Engineer: The target is a head decoration protein from Actinomycetes: MSPIADNLSNTAENRALDWLMGNATTAPTTPLKVALVTANGSDTTAGTEVTGGSYARKNMTVAAATNGATSNSADLSWTGMPAATVVGVEVWDNAGTPVRLWYGALTTPRTVAAGDELKIVAGSLSFSLA

The starting antibody Fv, numbered sequentially along each chain, is: VH: EVQLQQSGPVLVKPGASVKISCKASGYTYTFSTDHWVRQSNGKSLEWIGRIFPEDGDTSYKHNFKDKASLTVDKSSSTAYMELHSLTSEDSAVYYCARGSFAYWGQGTTLTVSS VL: QAVVTQESALTTSPGETVTLTCRSSTGAVTDQNDANWVQEKPDHLFTGLIAGSSYRLPGVPARFSGSLIGDKAALTITGAQTEDEAIYFCALQYNNLDVFGGGTKLTVL

Predicted complex (target, then binder):
Amino acid sequence: MSPIADNLSNTAENRALDWLMGNATTAPTTPLKVALVTANGSDTTAGTEVTGGSYARKNMTVAAATNGATSNSADLSWTGMPAATVVGVEVWDNAGTPVRLWYGALTTPRTVAAGDELKIVAGSLSFSLA
Amino acid sequence: EVQLQQSGPVLVKPGASVKISCKASGYTYTFSTDHWVRQSNGKSLEWIGRIFPEDGDTSYKHNFKDKASLTVDKSSSTAYMELHSLTSEDSAVYYCARGSFAYWGQGTTLTVSS
Amino acid sequence: QAVVTQESALTTSPGETVTLTCRSSTGAVTDQNDANWVQEKPDHLFTGLIAGSSYRLPGVPARFSGSLIGDKAALTITGAQTEDEAIYFCALQYNNLDVFGGGTKLTVL
């Protein structure tokens, strides 16, 4: 699976610009977590997250950024998936009310059966700013 | 119905290599992980490794890294494990399991005897 | 290297509630370690019971449930039956590796 989370949410865009331009801003609360969606969202609206089974958002570690890019530094694995067709991923922070930071569609939807394990291998979930 | 059908029992001499197959049916093969596990003398389970069929990515328990090679044929929904340089200590029943160990093959008995 | 520890044996009676545990040498078992429970019945008949710590797989009797209790994963059988006499394994996931426990032999008398 080679998903690309190539869209910042509107909130993340504003926070990144405020940081770069010297305005007050809010850092994400770590660990960052990856969510799976059955319908993609937009800059302002979250997608429809997977529900059922033992599905939960998974903690992500990332490599240090180089040349404006980074990726997940370890595998992300969801065991005990419900039957679902996953069409995208989202990155959320770990605040008390979590904030969505990134979203992206999979190039090919993934249909899993109940009890399946869905995996995103290290290095395959990419993030970049150009 | 999800089913995993493994190849039949194997008797070989020390030093040989063997290839065990595991054919999946009853659901979409490409998007779930195939695991390989062995059970020696009918007791504990030992995880060997896994392969993710979509891209062929593999992970192995350290002591099996040079012993086992995992591959898949997506067109036939079949996973394979090749075992190398067999010794009598490799005699065991070998299983494939799918996803979160939800579905198991029937096992393949490997006997390594001089 | 991570070690997964289970009770070697437990004895229960029909109708009783019994809890099997699964402990990690690396620390508390959390929702990030995904505990999977498997039943082995005679003649090496392996069946998945619980995936992802709490998801009861399709076709598994309702008396089986999975949970996280304290620092451990747990498999609870509420109202044990004689056919539940089996060996129960847990597997814990550590990033890209899985580790099986030694298995718990459950005797139902």
């Amino acid at each position: 699976m080679s998903p690309i989370a190539d869209n910042l949410s509107n909130t993340a865009e504003n926070r990144a610009l405020d940081w770069l331009m010297g305005n007050a801003t809010t850092a994400p609360t770590t660990p960052l977590k990856v969510a799976l969606v059955t319908a993609n969202g937009s800059d302002t609206t979250a997608g429809t997250e997977v529900t059922g089974g033992s599905y939960a958002r998974k903690n992500m570690t990332v490599a240090a950024a180089t040349n404006g890019a980074t990726s997940n530094s370890a595998d992300l694995s969801w065991t005990g998936m419900p039957a679902a067709t996953v069409v995208g991923v989202e990155v959320w922070d770990n605040a008390g009310t979590p904030v969505r930071l990134w979203y992206g569609a999979l190039t090919t939807p993934r249909t899993v059966a109940a009890g399946d394990e869905l995996k995103i291998v290290a290095g395959s979930l990419s993030f970049s700013l150009a | 119905e999800v089913q995993l059908q493994q190849s039949g029992p194997v008797l070989v001499k020390p030093g040989a290599s063997v290839k065990i197959s595991c054919k999946a049916s009853g659901y979409t093969y490409t998007f779930s992980t195939d695991h390989w596990v062995r059970q020696s003398n009918g007791k504990s389970l030992e995880w060997i490794g896994r392969i993710f069929p979509e891209d062929g990515d593999t992970s192995y328990k350290h002591n099996f890294k040079d012993k086992a090679s995992l591959t898949v044929d997506k067109s036939s929904s079949t996973a394979y494990m090749e075992l190398h340089s067999l010794t009598s200590e490799d005699s065991a029943v070998y299983y494939c399991a799918r996803g979160s160990f939800a579905y198991w093959g029937q096992g393949t008995t490997l006997t390594v005897s001089s | 290297q991570a070690v997964v520890t289970q009770e070697s044996a437990l004895t229960t009676s029909p109708g009783e509630t019994v809890t099997l545990t699964c402990r990690s040498s690396t620390g508390a078992v959390t929702d990030q370690n995904d505990a999977n429970w498997v039943q082995e019945k005679p003649d090496h008949l392996f069946t998945g019971l619980i995936a992802g710590s709490s998801y009861r797989l399709p076709g598994v009797p309702a008396r089986f449930s999975g949970s996280l209790i304290g620092d451990k994963a747990a498999l609870t059988i509420t109202g044990a039956q004689t056919e539940d006499e089996a060996i129960y394994f847990c597997a814990l996931q550590y990033n890209n590796l899985d580790v099986f426990g030694g298995g718990t032999k459950l005797t139902v008398l």

Analyst: All structures and effects on binding here are computed estimates, untested by experiment.

Engineer: Would ordering light-chain G52->E, in CDR-L2, give me a better binder than I have now?

Analyst: No, a worse one is predicted. Neither version has a reliable placement on the target, so contacts can't explain the decline.

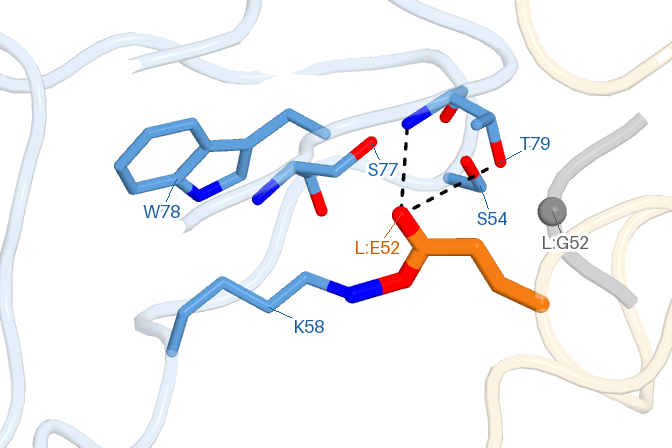
Light-chain G52->E with target S54, K58 and T79, showing the old side chain in gray, the new in orange and target residues in blue. Dashes in these pictures mark polar contacts in a single prediction; a bond that most other predictions lack is treated as absent in the text.

Engineer: Does heavy-chain F31->Y + S32->M with light-chain D31->W reduce affinity?

Analyst: Yes, predicted affinity falls. These mutations enlarge side chains in CDR-H1 and CDR-L1, but the binding mode stays uncertain and none can be singled out. The starting design remains the running best.

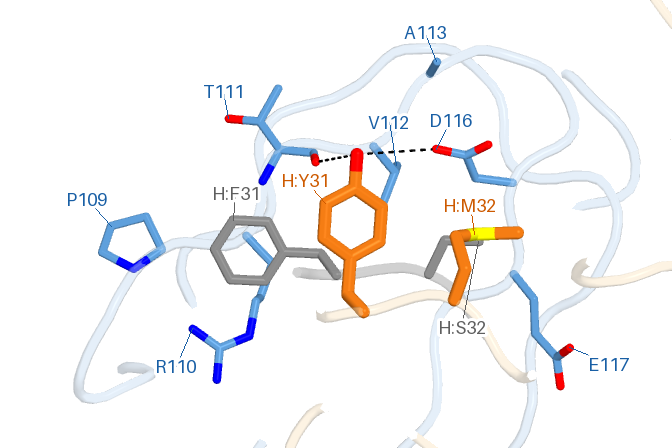
Heavy-chain F31->Y + S32->M with target R110, D116 and E117.

Engineer: True or false: light-chain Q93->E, in CDR-L3, would outperform the running best.

Analyst: True, it is expected to, and it becomes the running best. A credible complex now emerges. The new glutamate sits near target E117, and since like charges repel, that contact doesn't account for the gain.

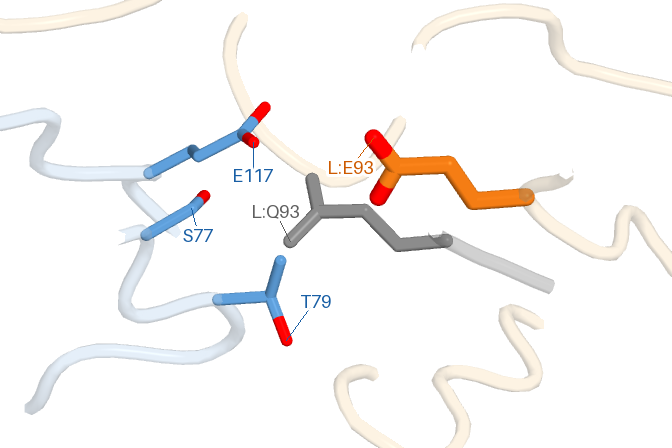
Light-chain Q93->E with target S77, T79 and E117.

Engineer: Would adding heavy-chain Y27->W + F31->M + S100->R give me a better binder?

Analyst: No, it is modelled as worse, and the placement becomes uncertain again. Heavy-chain Y27 has no stable contact, but F31 rests against target R110, and heavy-chain S100 in CDR-H3 hydrogen-bonds to the backbone of target G80 and G115. Arginine may be too long for that close approach, though the other mutations could contribute.

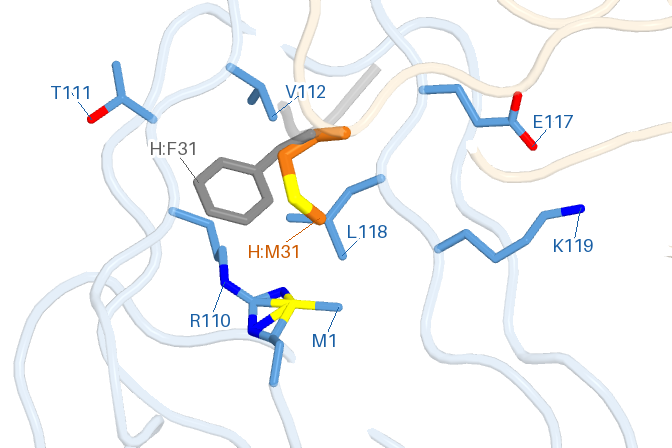
Heavy-chain F31->M with target R110, T111 and V112.

Engineer: Does heavy-chain Y29->K + G99->S + F101->L weaken binding?

Analyst: No, predicted affinity rises, and we keep all three. Heavy-chain positions 29 and 101 make no lasting contact either way, and 99 only grazes target G115, D116 and E117.

The changes come elsewhere. Heavy-chain H35 and the S100 backbone gain hydrogen bonds to target E117. Heavy-chain R50 gains one to target S77 and escapes the like charge of target K119. Heavy-chain S32 loses its bond to target D116, and heavy-chain E54 its salt bridge to target R110. The benefit may come from resettling the loops.

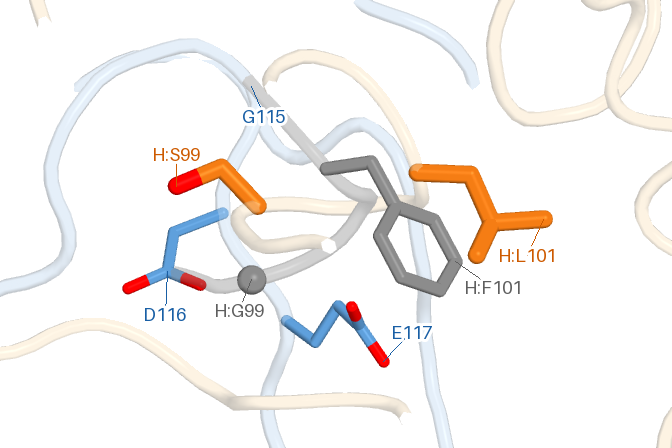
Heavy-chain G99->S + F101->L with target G115, D116 and E117.

Engineer: True or false: light-chain Y55->R would beat the running best.

Analyst: False, it is predicted to fall far short. This CDR-L2 tyrosine lies against target G53 and G115, while its backbone bonds to target S54. With arginine, the complex is no longer well defined. Glycines leave the backbone exposed, which probably suits a broad ring better than a flexible, charged side chain.

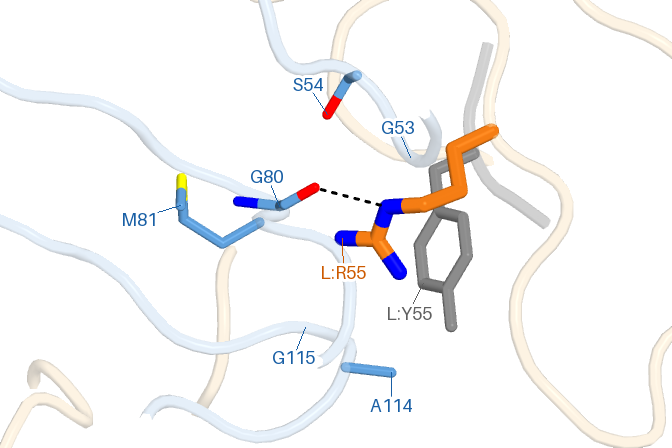
Light-chain Y55->R with target G53, S54 and G115.

Engineer: Should I order heavy-chain R50->I with light-chain D34->F + S54->K for better binding?

Analyst: No, the prediction is far worse, with no dependable placement. Heavy-chain R50 forms a salt bridge with target E117 and a hydrogen bond with target S77. Light-chain D34 pairs with target K58 and hydrogen-bonds to target T79. Hydrophobic replacements can't supply those interactions, a likely cause. Light-chain S54 only brushes the target, and its mutation can't be judged separately.

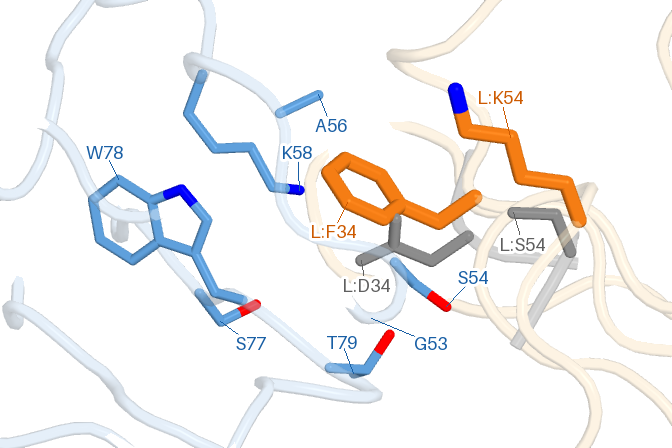
Light-chain D34->F + S54->K with target S54, K58 and T79.

Engineer: Does light-chain N36->T + G52->H + N96->R reduce affinity?

Analyst: Yes, computed affinity drops sharply, and the binding mode becomes unclear. In the running best, light-chain N36 skims target T79, and the light-chain G52 backbone bonds to target S54. Light-chain N96 sits against target D75 and hydrogen-bonds to target S77. Histidine and arginine may crowd these spots, but their effects aren't separated.

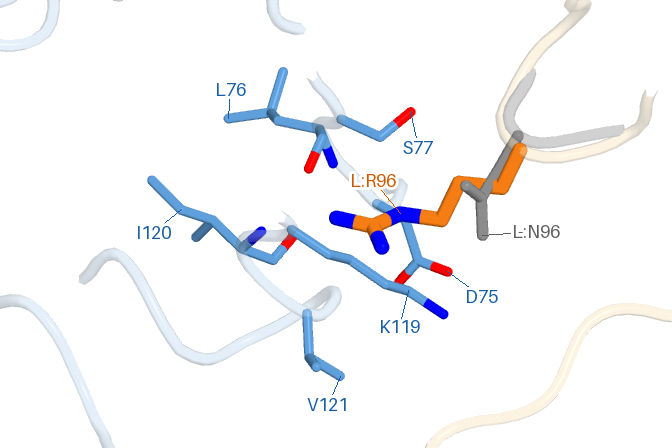
Light-chain N96->R, overlaid on the earlier design's pose, with target D75, S77 and K119.

Engineer: True or false: heavy-chain D34->A with light-chain S53->T + S54->K would outperform the running best.

Analyst: True, by prediction, and all three carry forward. Heavy-chain position 34 stays out of steady contact, and light-chain 53 still just grazes target S54. Light-chain K54 now leans on target S54 and bonds to it through its own backbone, while heavy-chain E54 regains its salt bridge to target R110. Credit belongs to the set, but this lysine is evidently tolerable, which points to its companions in the earlier loss.

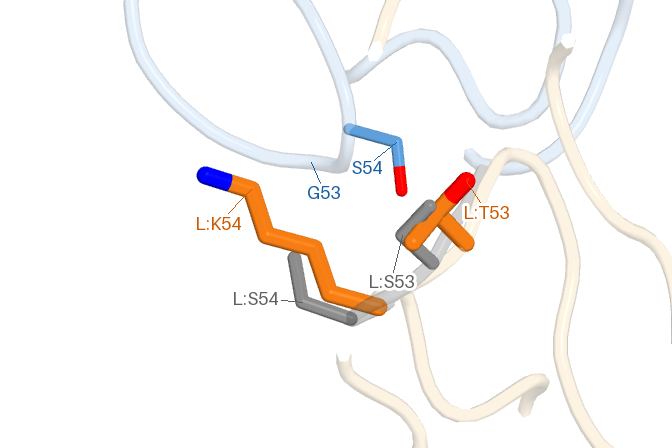
Light-chain S53->T + S54->K with target G53 and S54.

Engineer: Would light-chain D31->T, in CDR-L1, give me a better binder?

Analyst: Yes, a better one is predicted, so it joins the running best. Both residues touch target A56 and make a backbone hydrogen bond to target K58, while light-chain Y55 loses contact with target A114. A neutral, methyl-bearing side chain may suit the neighboring alanine better than a charge does, but no new contact explains the gain.

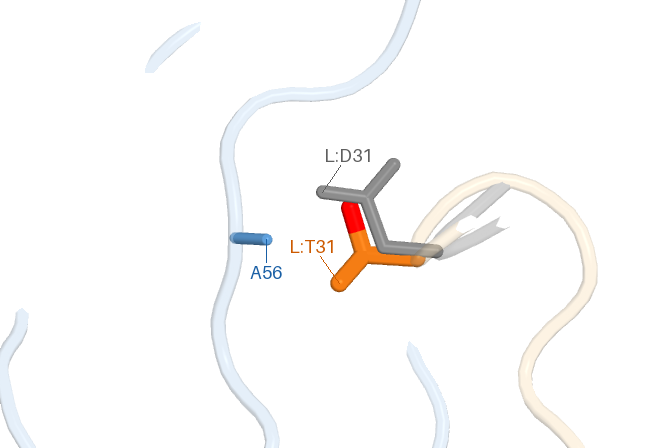
Light-chain D31->T with target A56.

Engineer: Does heavy-chain F31->Y + A102->G with light-chain L57->F lower affinity?

Analyst: No, modelled affinity increases, and this becomes the running best. Heavy-chain 31 grazes target D116 with either ring, and heavy-chain 102 makes no stable contact. Light-chain F57 now just reaches target G115, and light-chain Y55 adds contact with target G80, while heavy-chain E54 loses its packing against target R110. Better coverage of the glycines may help, though no mutation is isolated.

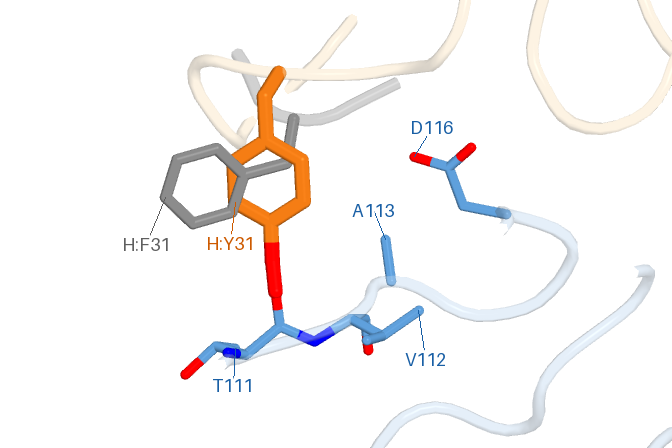
Heavy-chain F31->Y with target V112, A113 and D116.

Engineer: True or false: heavy-chain F52->R, in CDR-H2, would bind better than the running best.

Analyst: False, it is expected to do far worse. The phenylalanine lies across target E117, L118 and K119. Arginine bonds to the backbone of target K119 but gives up that packing and approaches positively charged target R110. Heavy-chain T33 also loses its hydrogen bonds to target D116, and heavy-chain R50 ends up near target K119. Heavy-chain E54 forms a salt bridge with target R110, but lost packing and repulsion apparently outweigh it.

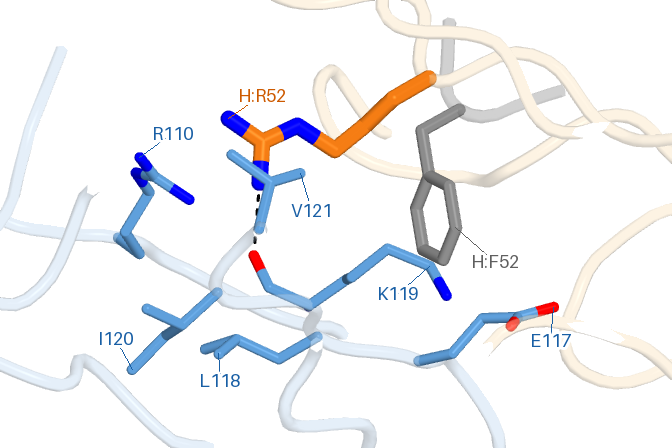
Heavy-chain F52->R with target R110, E117, L118 and K119.

Engineer: Would ordering light-chain A51->H + G52->T + N96->H improve on what I have?

Analyst: No, it is predicted to be much worse. Light-chain A51, a framework residue, and G52 both lose backbone hydrogen bonds to target S54. Light-chain H51 meets target G80 and G115 instead, and light-chain H96 keeps none of the asparagine's contacts with target D75, S77 and K119. The antibody shifts, and heavy-chain T33 loses hold of target D116 and E117. The added bulk plausibly displaces it, and new heavy-chain contacts with target R110 don't compensate.

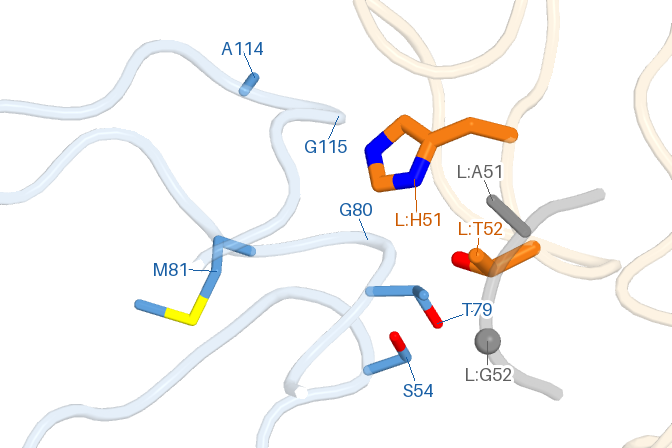
Light-chain A51->H + G52->T with target S54, G80 and G115.

Engineer: Does light-chain D34->F alone reduce affinity?

Analyst: Yes, predicted affinity falls steeply, and the model no longer settles on a complex. This CDR-L1 aspartate forms a salt bridge with target K58 and hydrogen-bonds to both the side chain and backbone of target T79. Phenylalanine can do neither. It is damaging by itself, so it could explain the earlier loss that included it.

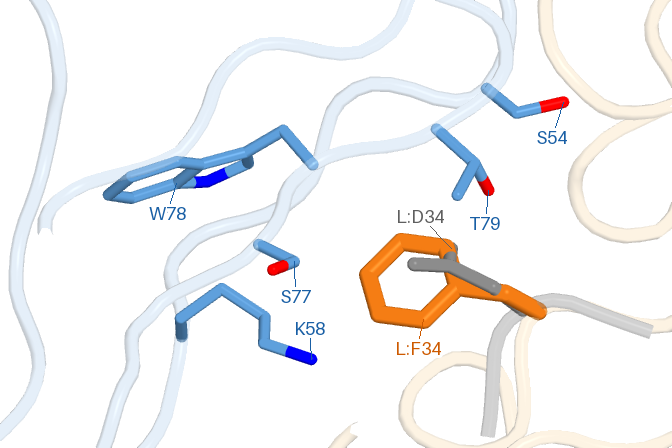
Light-chain D34->F with target K58, S77 and T79.

Engineer: True or false: heavy-chain E54->W with light-chain Q32->H + Y55->H would outperform the running best.

Analyst: False, it is modelled as far weaker, with an uncertain placement. Heavy-chain E54 has only slight contact with target R110, but light-chain Q32 hydrogen-bonds to the backbone of target R57 and N59, and light-chain Y55 covers target G53, G80 and G115. Histidine may reproduce neither the glutamine's reach nor the tyrosine's breadth, though the blame can't be divided.

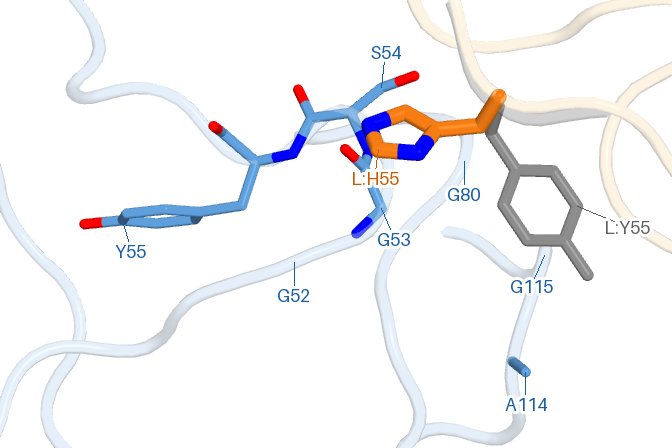
Light-chain Y55->H, overlaid on the earlier design's pose, with target G53, G80 and G115.

Engineer: Would heavy-chain R50->H with light-chain D34->I + N36->I give me a better binder?

Analyst: No, a far worse one is predicted. Heavy-chain H50 trades the salt bridge to target E117 for a hydrogen bond to target K119. Light-chain I34 still touches target T79 but loses the hydrogen bonds there and the salt bridge to target K58. Light-chain I36 loses the asparagine's faint contact. As in earlier rounds, removing the charge pairs is the likely cost.

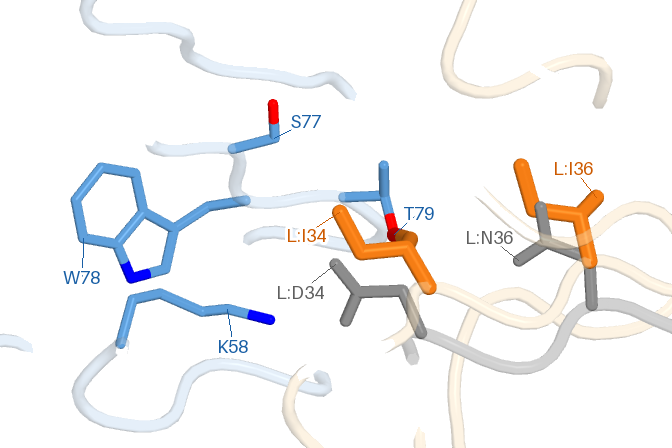
Light-chain D34->I + N36->I with target K58, S77 and T79.

Engineer: Which design is best overall?

Analyst: The one from round eleven, predicted to bind far better than the start, with a well-defined interface. It carries heavy-chain Y29->K + F31->Y + D34->A + G99->S + F101->L + A102->G and light-chain D31->T + S53->T + S54->K + L57->F + Q93->E.

Its sequence is: VH: EVQLQQSGPVLVKPGASVKISCKASGYTKTYSTAHWVRQSNGKSLEWIGRIFPEDGDTSYKHNFKDKASLTVDKSSSTAYMELHSLTSEDSAVYYCARSSLGYWGQGTTLTVSS VL: QAVVTQESALTTSPGETVTLTCRSSTGAVTTQNDANWVQEKPDHLFTGLIAGTKYRFPGVPARFSGSLIGDKAALTITGAQTEDEAIYFCALEYNNLDVFGGGTKLTVL

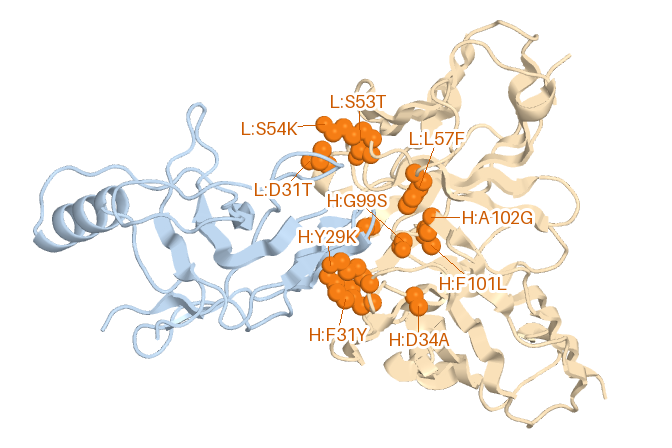
The final complex, with the target pale blue, the binder pale orange and side chains that differ from the start as orange spheres.

Engineer: What does this target want from a binder?

Analyst: The predictions favor matched charges: light-chain D34 against target K58, heavy-chain R50 against target E117, and heavy-chain D57 against target K119. They also favor aromatic rings, with heavy-chain F52 across target E117 to K119 and light-chain Y55 over the target's loop glycines.

Polar side chains complete the modelled interface. Heavy-chain T33 bonds to target D116, heavy-chain H35 to target E117, and heavy-chain S100 to the backbone of target G80 and G115. Light-chain Q32 reaches the backbone of target R57 and N59, light-chain E93 bonds to target S77 and T79, and light-chain N96 to target D75 and S77. Threonine is preferred to aspartate at light-chain 31.

The clearest things to avoid, from single mutations, are phenylalanine at light-chain 34 and arginine in place of either ring. Mostly from combined mutations, the predictions also discourage bulk at light-chain 51, 52 and 96 and heavy-chain 100. Once a complex emerges, they favor keeping these central contacts and tuning the residues around them.